The target was subunit NDUFA2 from Blastocystis, an accessory subunit of respiratory complex I. The site was a largely helical surface around its N-terminus, bordered by a loop near its C-terminus.

Target sequence: MAWRYKLGKCLQEVRFLYCESSAGSKGVRDFIEKQYYSLKAMNPILPIIVRECDGTRAKVLARYDYNNMRELDLEDMTDKEVENCMKRLVEIGEVMPKCPTAIPRPESVV

Starting antibody Fv: VH: QVQLVQSGAEVKKPGASVKVSCKASGYTFTDYVIVWVRQAPGQGLEWMGDLVIINGYAFYSENFKGRVTMTRDTSTSTVYMELSSLRSEDTAVYYCARLHSEIPVLDHWGQGTLVTVSS VL: DIQMTQSPSSLSASVGDRVTITCQASQDVGKDLSWYQQKPGKAPKLLIYYTSRLADGVPSRFSGSGSGQDYTLTISSLQPEDFATYYCLQDYDEDRTFGQGTKLEIK

Predicted complex (target, then binder):
Amino acid sequence: MAWRYKLGKCLQEVRFLYCESSAGSKGVRDFIEKQYYSLKAMNPILPIIVRECDGTRAKVLARYDYNNMRELDLEDMTDKEVENCMKRLVEIGEVMPKCPTAIPRPESVV
Amino acid sequence: QVQLVQSGAEVKKPGASVKVSCKASGYTFTDYVIVWVRQAPGQGLEWMGDLVIINGYAFYSENFKGRVTMTRDTSTSTVYMELSSLRSEDTAVYYCARLHSEIPVLDHWGQGTLVTVSS
Amino acid sequence: DIQMTQSPSSLSASVGDRVTITCQASQDVGKDLSWYQQKPGKAPKLLIYYTSRLADGVPSRFSGSGSGQDYTLTISSLQPEDFATYYCLQDYDEDRTFGQGTKLEIK
Repeated sequence: MAWRYKLGKCLQEVRFLYCESSAGSKGVRDFIEKQYYSLKAMNPILPIIVRECDGTRAKVLARYDYNNMRELDLEDMTDKEVENCMKRLVEIGEVMPKCPTAIPRPESVV
Repeated sequence: QVQLVQSGAEVKKPGASVKVSCKASGYTFTDYVIVWVRQAPGQGLEWMGDLVIINGYAFYSENFKGRVTMTRDTSTSTVYMELSSLRSEDTAVYYCARLHSEIPVLDHWGQGTLVTVSS
Repeated sequence: DIQMTQSPSSLSASVGDRVTITCQASQDVGKDLSWYQQKPGKAPKLLIYYTSRLADGVPSRFSGSGSGQDYTLTISSLQPEDFATYYCLQDYDEDRTFGQGTKLEIK
């Protein structure tokens, strides 16, 4: 559970790239269908960009502070394996350098 | 100022359903998550599920999946938890709690609702 | 699922004592561990989050530590208001799992 609520704290942007029709993108399509709206609701400020391109391999691109980027290949993954990749991107972000001048996410309450 | 006020105690027969309400105030209701936790008498705490308020999407514990439904009414800032096919082991205090938006921990709790299931 | 085991299940202590409660996870929980205090007839109250950070209004006599599978809550000098049941909570995986609780009683 915690990784879903940390996504916008640890990442500055997420991009999914996949094919609407290919078998190799089915796991990404299933993950997006099942979890996109919940992840967006949990992280209202985080850009979660979904791009469909014919013939592309399925992948996700994470952007961190200082424009550090990480790309993961999602081709032929199940939706559960895609979820595990998202957990990994969050874990990577937890140890990434944070920009001290970054604008805080809204709705921060303690 | 943040408050979660729950409905009153209930007594039910086995096989019935119960619907517990949780009214939120003092914050922007739709920006947060409500979590349900129960506690059987003399026992520990048990997570039941999360309800994302803005879209009504729920994450249920596998232990309750198929018997629990969590809903909200944004016009009254109220969350509902309905548990069906009640058994004697469902006798517990049921809590709603708010999930902190930046640090995912349960920062405010309702007062609890005792549900008693007896023959 | 991740199992959380607290030790001890109960203990008796006197005002002024140093108390340590442990929580062991069945796998690494990545410091996604919090501690809650519950008094009889009351809802739980958040004490510690992210292993070691005090929630607002929590006295400095409370501290948390740990990593991987092993976590501790320490009360450095026990006060009368600290007699309660304490729960750890992990939320690293797809579920939230509480420990079974530790009841702290007056000696």

All structures and outcomes here were computed, and no affinity was measured. Numbering runs sequentially along each chain, with antibody residues marked VH or VL.

The first variant, VH Asp50Leu, was predicted to bind far worse than the starting design, which remained the current lead. The aspartate had hydrogen-bonded to target Tyr5 and touched target Met1. With leucine no reliable binding pose emerged, suggesting that this spot needed a polar partner for the tyrosine.

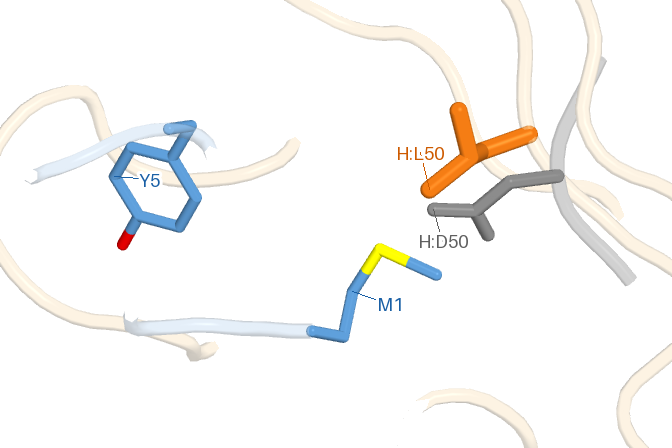
VH Asp50Leu beside target Met1 and Tyr5, with the old side chain gray, the new one orange and target residues blue. Dashes in these pictures mark polar contacts in a single prediction; a bond that most other predictions lack is treated as absent in the text.

The VL Thr51Ile replacement greatly boosted predicted affinity and became the current lead. Neither residue made steady contact with the target, so the effect was probably indirect. The pose shifted: VL Lys31 gained a salt bridge to target Glu94, though it also neared target Lys6, and VL Asp32 reached target Ala2. VH contacts with target Met1 and Tyr5 were shed.

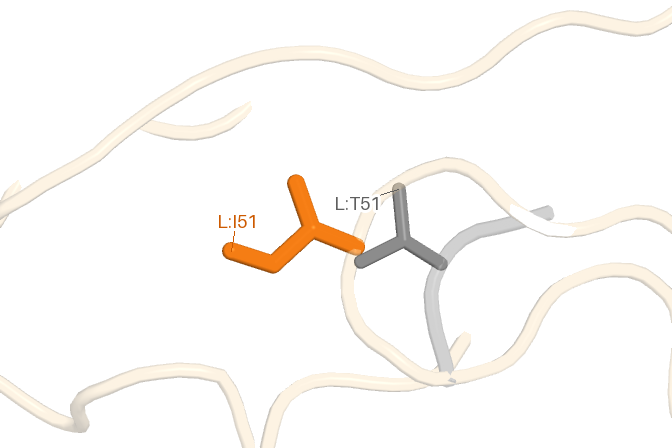
VL Thr51Ile, with no target residue near enough to draw.

With VH Tyr57Phe and VH Pro104Ile applied, modelled binding was enhanced, and both were carried forward. Phenylalanine kept the tyrosine's contacts with target Ser38 and Ala41, while isoleucine lay against target Ala2 and Tyr5, where proline had met Ala2 and Lys6. Better nonpolar packing may have helped, but neither replacement was tested alone.

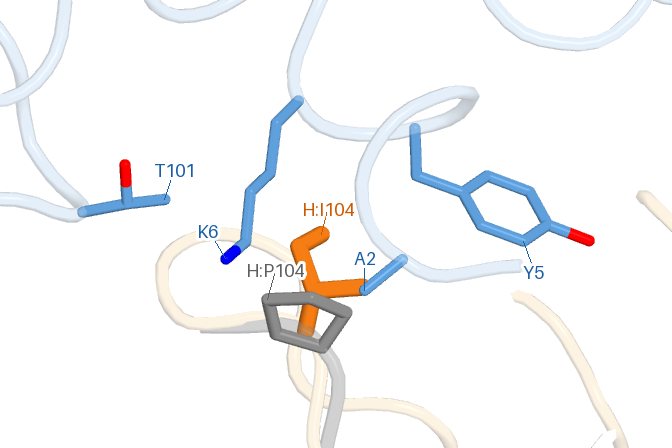
VH Pro104Ile among target Ala2, Tyr5, Lys6 and Thr101.

Following VH Leu106Ile, VL Arg53Ile and VL Asp95Pro, the Fv was expected to bind more strongly, and all three joined the current lead. Of the new residues, only VL Ile53 steadily touched the target, meeting its Pro104 as arginine had, a plausible place for a nonpolar group. Elsewhere, VH Phe57 reached target Tyr37, VH Phe59 met target Arg4 and VH Glu102 paired with target Lys9, while VL Glu94 lost its salt bridge to target Lys80. The credit could not be divided.

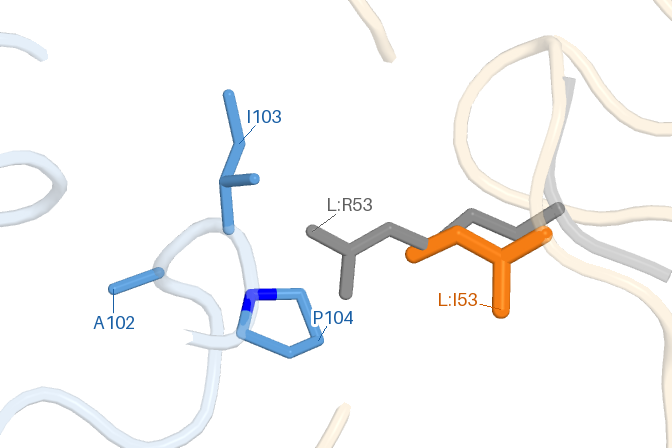
VL Arg53Ile beside target Ala102, Ile103 and Pro104.

VH Asn55Tyr, VH Ile104Phe and VL Asp93Glu left the predicted hold looser than the current lead's. Tyrosine traded a hydrogen bond to the backbone of target Ala41 for contact with target Pro44, and phenylalanine left target Ala2 and reached Lys9. Glutamate preserved the salt bridges to target Lys80 and Lys87, making the two bulky aromatics the likelier cause.

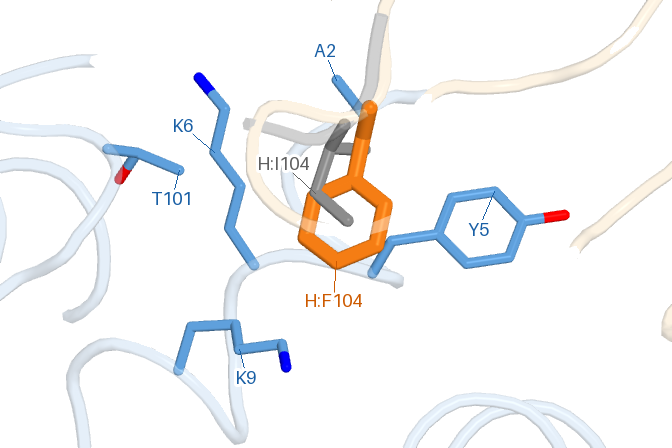
VH Ile104Phe near target Ala2, Tyr5, Lys6 and Lys9.

Together, VH Asp50Thr, VH Phe59Met and VL Tyr50Phe were predicted to be highly detrimental. No trustworthy pose remained to inspect. The original residues had supplied, respectively, the hydrogen bond to target Tyr5, broad packing on target Met1, Arg4, Ser38 and Met42, and a contact with target Thr101. Disturbing any of these could have contributed.

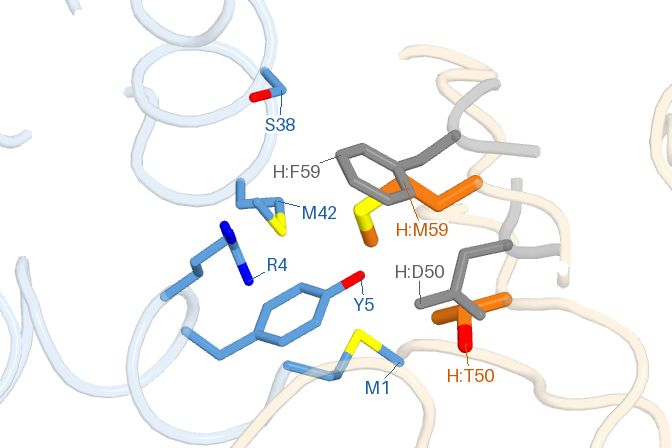
VH Phe59Met and VH Asp50Thr with target Met1, Arg4, Tyr5, Ser38 and Met42.

Versus the current lead, VH Ser101Ile was computed to bind about equally well and was not kept. This position hydrogen-bonded to target Lys9 through its backbone, which isoleucine could do too. Neighboring VH Glu102 lost its salt bridge to that lysine at no evident cost.

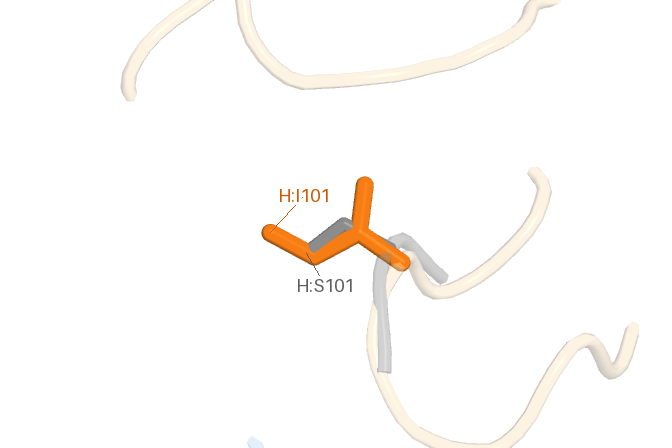
VH Ser101Ile, with no target residue within drawing range.

The VH Ser101Ala and VL Tyr92Trp replacements left predicted affinity essentially intact and were not adopted. Both positions kept their backbone hydrogen bonds, to target Lys9 and Met1 respectively. The larger tryptophan ring touched target Glu91 as well as Lys87, without apparent benefit.

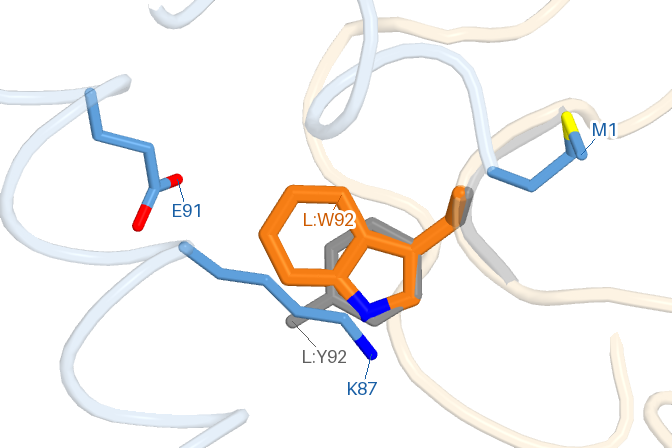
VL Tyr92Trp next to target Met1, Lys87 and Glu91.

With VH Asp50Gln, VH Phe59Tyr and VL Asp32Arg applied, modelled binding was sharply reduced. The pose became too uncertain to read. Arginine put a positive charge where aspartate had paired with target Lys6, while the VH replacements altered the partners of target Tyr5 and Met42, so several explanations were possible.

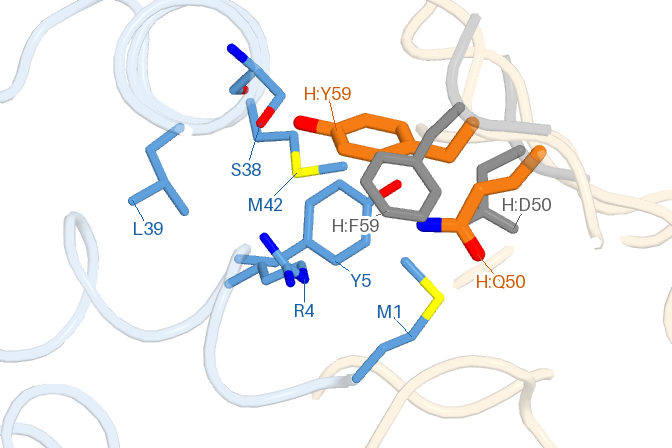
VH Phe59Tyr and VH Asp50Gln, overlaid on the earlier design's pose, with target Met1, Arg4, Tyr5, Ser38 and Met42.

Following VH Ser101Arg and VL Asp93Glu, the Fv was expected to bind about as strongly as before, so the current lead stood. Arginine retained the backbone bond to target Lys9, and glutamate still bridged target Lys80 and Lys87 while sitting near Glu83. Charge seemed to matter more than length at VL 93.

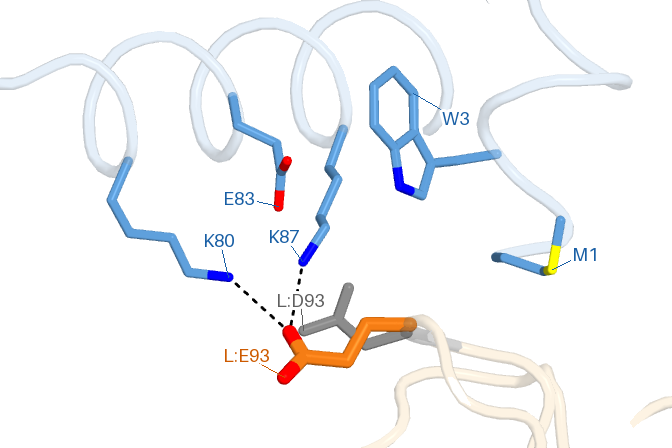
VL Asp93Glu among target Lys80, Glu83 and Lys87.

VH Ile106Leu and VL Tyr92Asp left the predicted hold much as it was, and neither was retained. VH 106 stayed clear of the target. The new aspartate formed a salt bridge to target Lys87, but VL Asp93 lost its own, so the lysine may simply have changed partners.

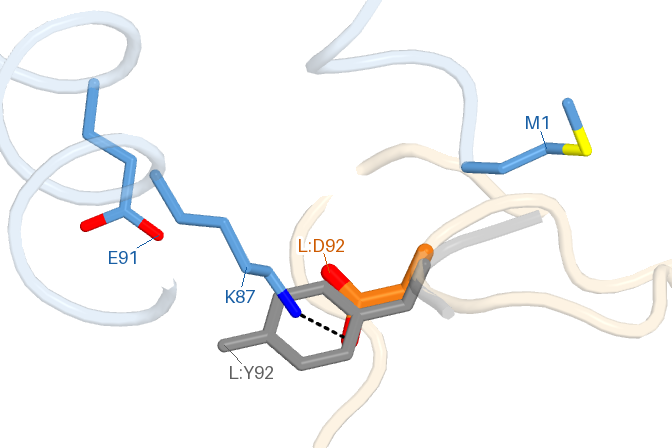
VL Tyr92Asp facing target Met1, Lys87 and Glu91.

As a set, VL Tyr50His, VL Asp91Lys and VL Tyr92Met were predicted to be very damaging. Histidine lost target Thr101 and methionine lost target Lys87. Lysine kept the backbone-to-backbone bonds with target Met1 and Ala2, but not those the aspartate side chain had made to their backbone. An acid plausibly suited the positively charged N-terminus better, although this replacement was not isolated.

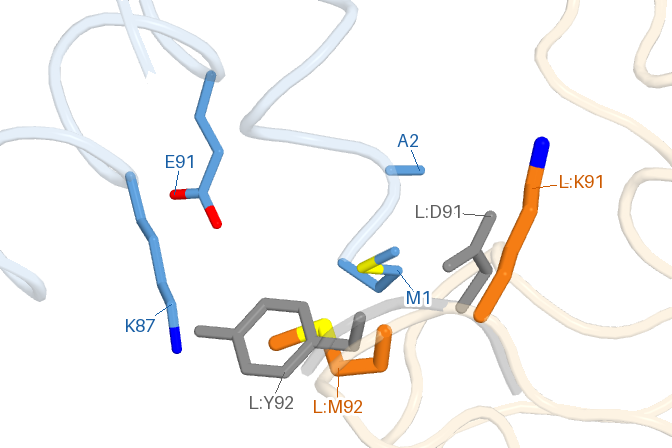
VL Asp91Lys and VL Tyr92Met with target Met1, Ala2, Lys87 and Glu91.

Against the current lead, VH Phe57Tyr with VL Lys31Thr was computed to bind about as well and was set aside. Tyrosine still covered target Tyr37, Ser38 and Ala41, though not Met42. Threonine gave up the salt bridge to target Glu94 and a hydrogen bond to the backbone of target Thr101, suggesting that both were dispensable.

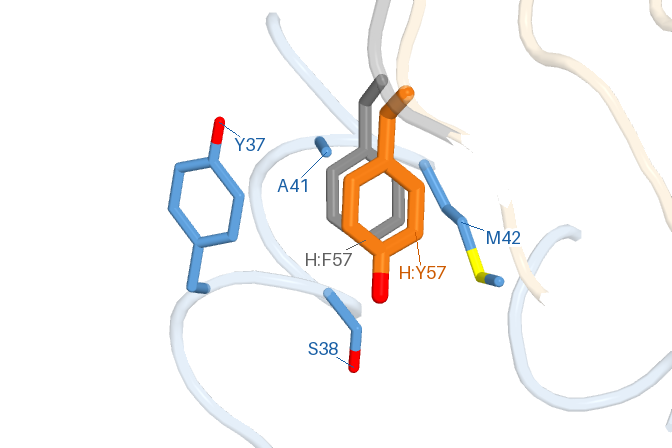
VH Phe57Tyr against target Tyr37, Ser38, Ala41 and Met42.

The VL Asp93Tyr and VL Glu94Gln replacements compromised predicted affinity. Tyrosine lost the salt bridges to target Lys80 and Lys87, and glutamine reduced the one with target Arg4 to a hydrogen bond. Removing two acids near target Glu83 should have eased repulsion, but apparently not enough to compensate.

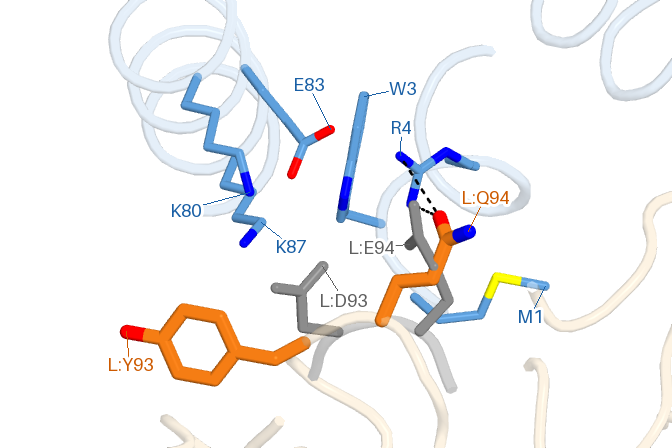
VL Asp93Tyr and VL Glu94Gln near target Arg4, Lys80, Glu83 and Lys87.

With VH Val52Asp, VH Phe59Ser and VL Arg96Lys applied, modelled binding fell steeply. The original side chains had packed around target Met1 and Met42, which their successors at most grazed, and the hydrogen bond from VH Asp50 to target Tyr5 also disappeared. Small polar groups were probably poor company for the methionines.

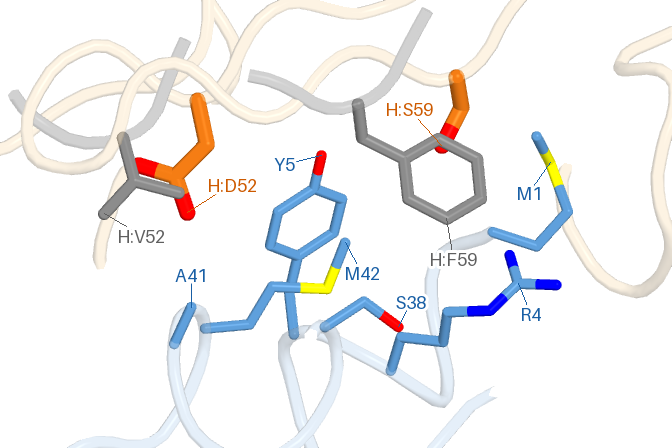
VH Phe59Ser and VH Val52Asp around target Met1, Arg4, Tyr5 and Met42.

Following VL Glu94Trp, the Fv was expected to bind more weakly. Tryptophan touched target Met1, Arg4 and Met42 but could not form the salt bridge to Arg4. VH Val52 lost target Met42, and VH Phe57 lost target Tyr37 and Ser38, so the ring may also have crowded the interface.

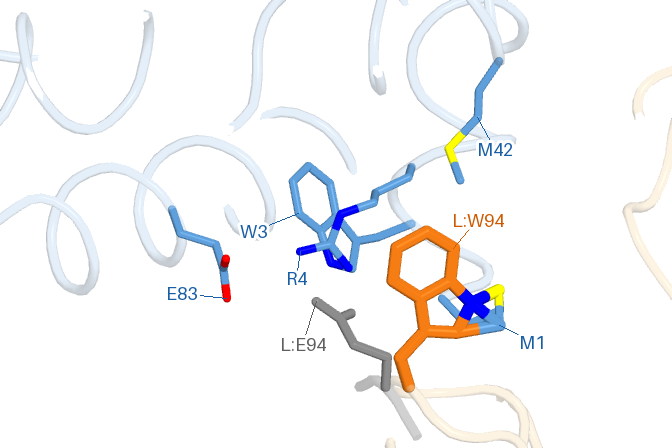
VL Glu94Trp among target Met1, Arg4, Met42 and Glu83.

VH Asp50Asn, VL Tyr50Asn and VL Tyr92Val left the predicted hold far looser. VH Asn50 still hydrogen-bonded to target Tyr5, so that bond alone did not suffice. Packing was lost against target Tyr5, Thr101 and Lys87 at the replaced positions, and against target Met1, Tyr37 and Met42 elsewhere, with no single cause identifiable.

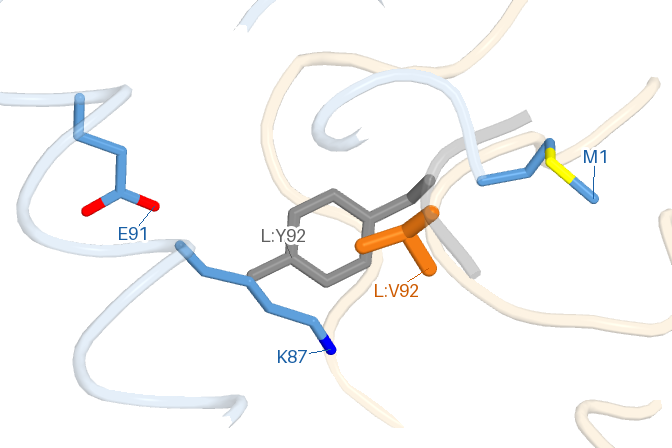
VL Tyr92Val beside target Met1, Lys87 and Glu91.

VH Leu99Val was predicted to be roughly neutral and was not kept. The shorter side chain no longer reached target Tyr5, while VH Asp50 regained contact with target Met1. The leucine's packing appeared to be expendable.

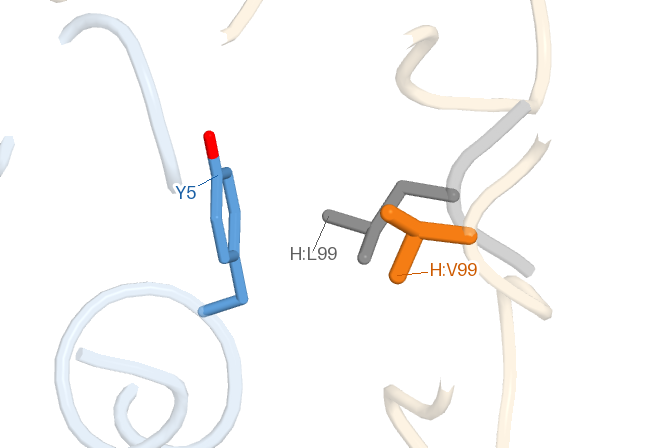
VH Leu99Val near target Tyr5.

The best design overall was the fourth variant, carrying VH Tyr57Phe, Pro104Ile and Leu106Ile with VL Thr51Ile, Arg53Ile and Asp95Pro. It had a confidently modelled interface and was predicted to bind far better than the start.

Final Fv: VH: QVQLVQSGAEVKKPGASVKVSCKASGYTFTDYVIVWVRQAPGQGLEWMGDLVIINGFAFYSENFKGRVTMTRDTSTSTVYMELSSLRSEDTAVYYCARLHSEIIVIDHWGQGTLVTVSS VL: DIQMTQSPSSLSASVGDRVTITCQASQDVGKDLSWYQQKPGKAPKLLIYYISILADGVPSRFSGSGSGQDYTLTISSLQPEDFATYYCLQDYDEPRTFGQGTKLEIK

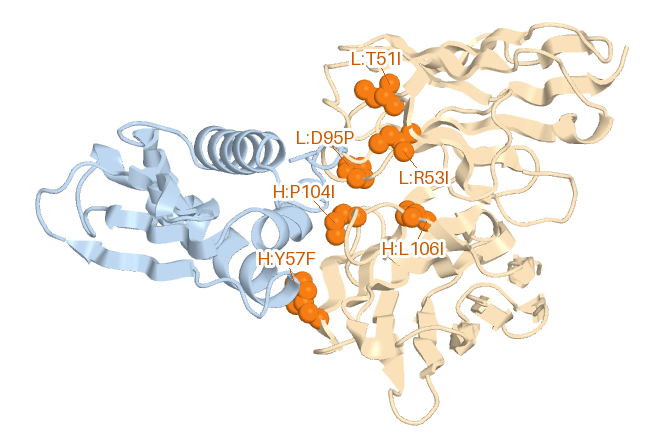
The final complex, with the target pale blue, the binder pale orange and side chains differing from the start as orange spheres.

Overall, the predictions favored a binder that enclosed the target's N-terminus, with VH Asp50 at target Tyr5 and VL Asp91 at target Met1 and Ala2. They favored nonpolar packing from VH Val52 and Phe59 at target Met42, an aromatic at VH 57, and isoleucine at VH 104, VL 51 and VL 53. Acids at VL 32, 93 and 94 suited target Lys6, Lys80, Lys87 and Arg4, while VH 101 accepted varied side chains. The changes to avoid were replacing VH Asp50, neutralizing or reversing those acids, shrinking VH Phe59, and adding bulky rings at VL 94 or at VH 55 and 104. Of these, only VH Asp50Leu and VL Glu94Trp were tested singly, so the rest remained inferences from combined replacements.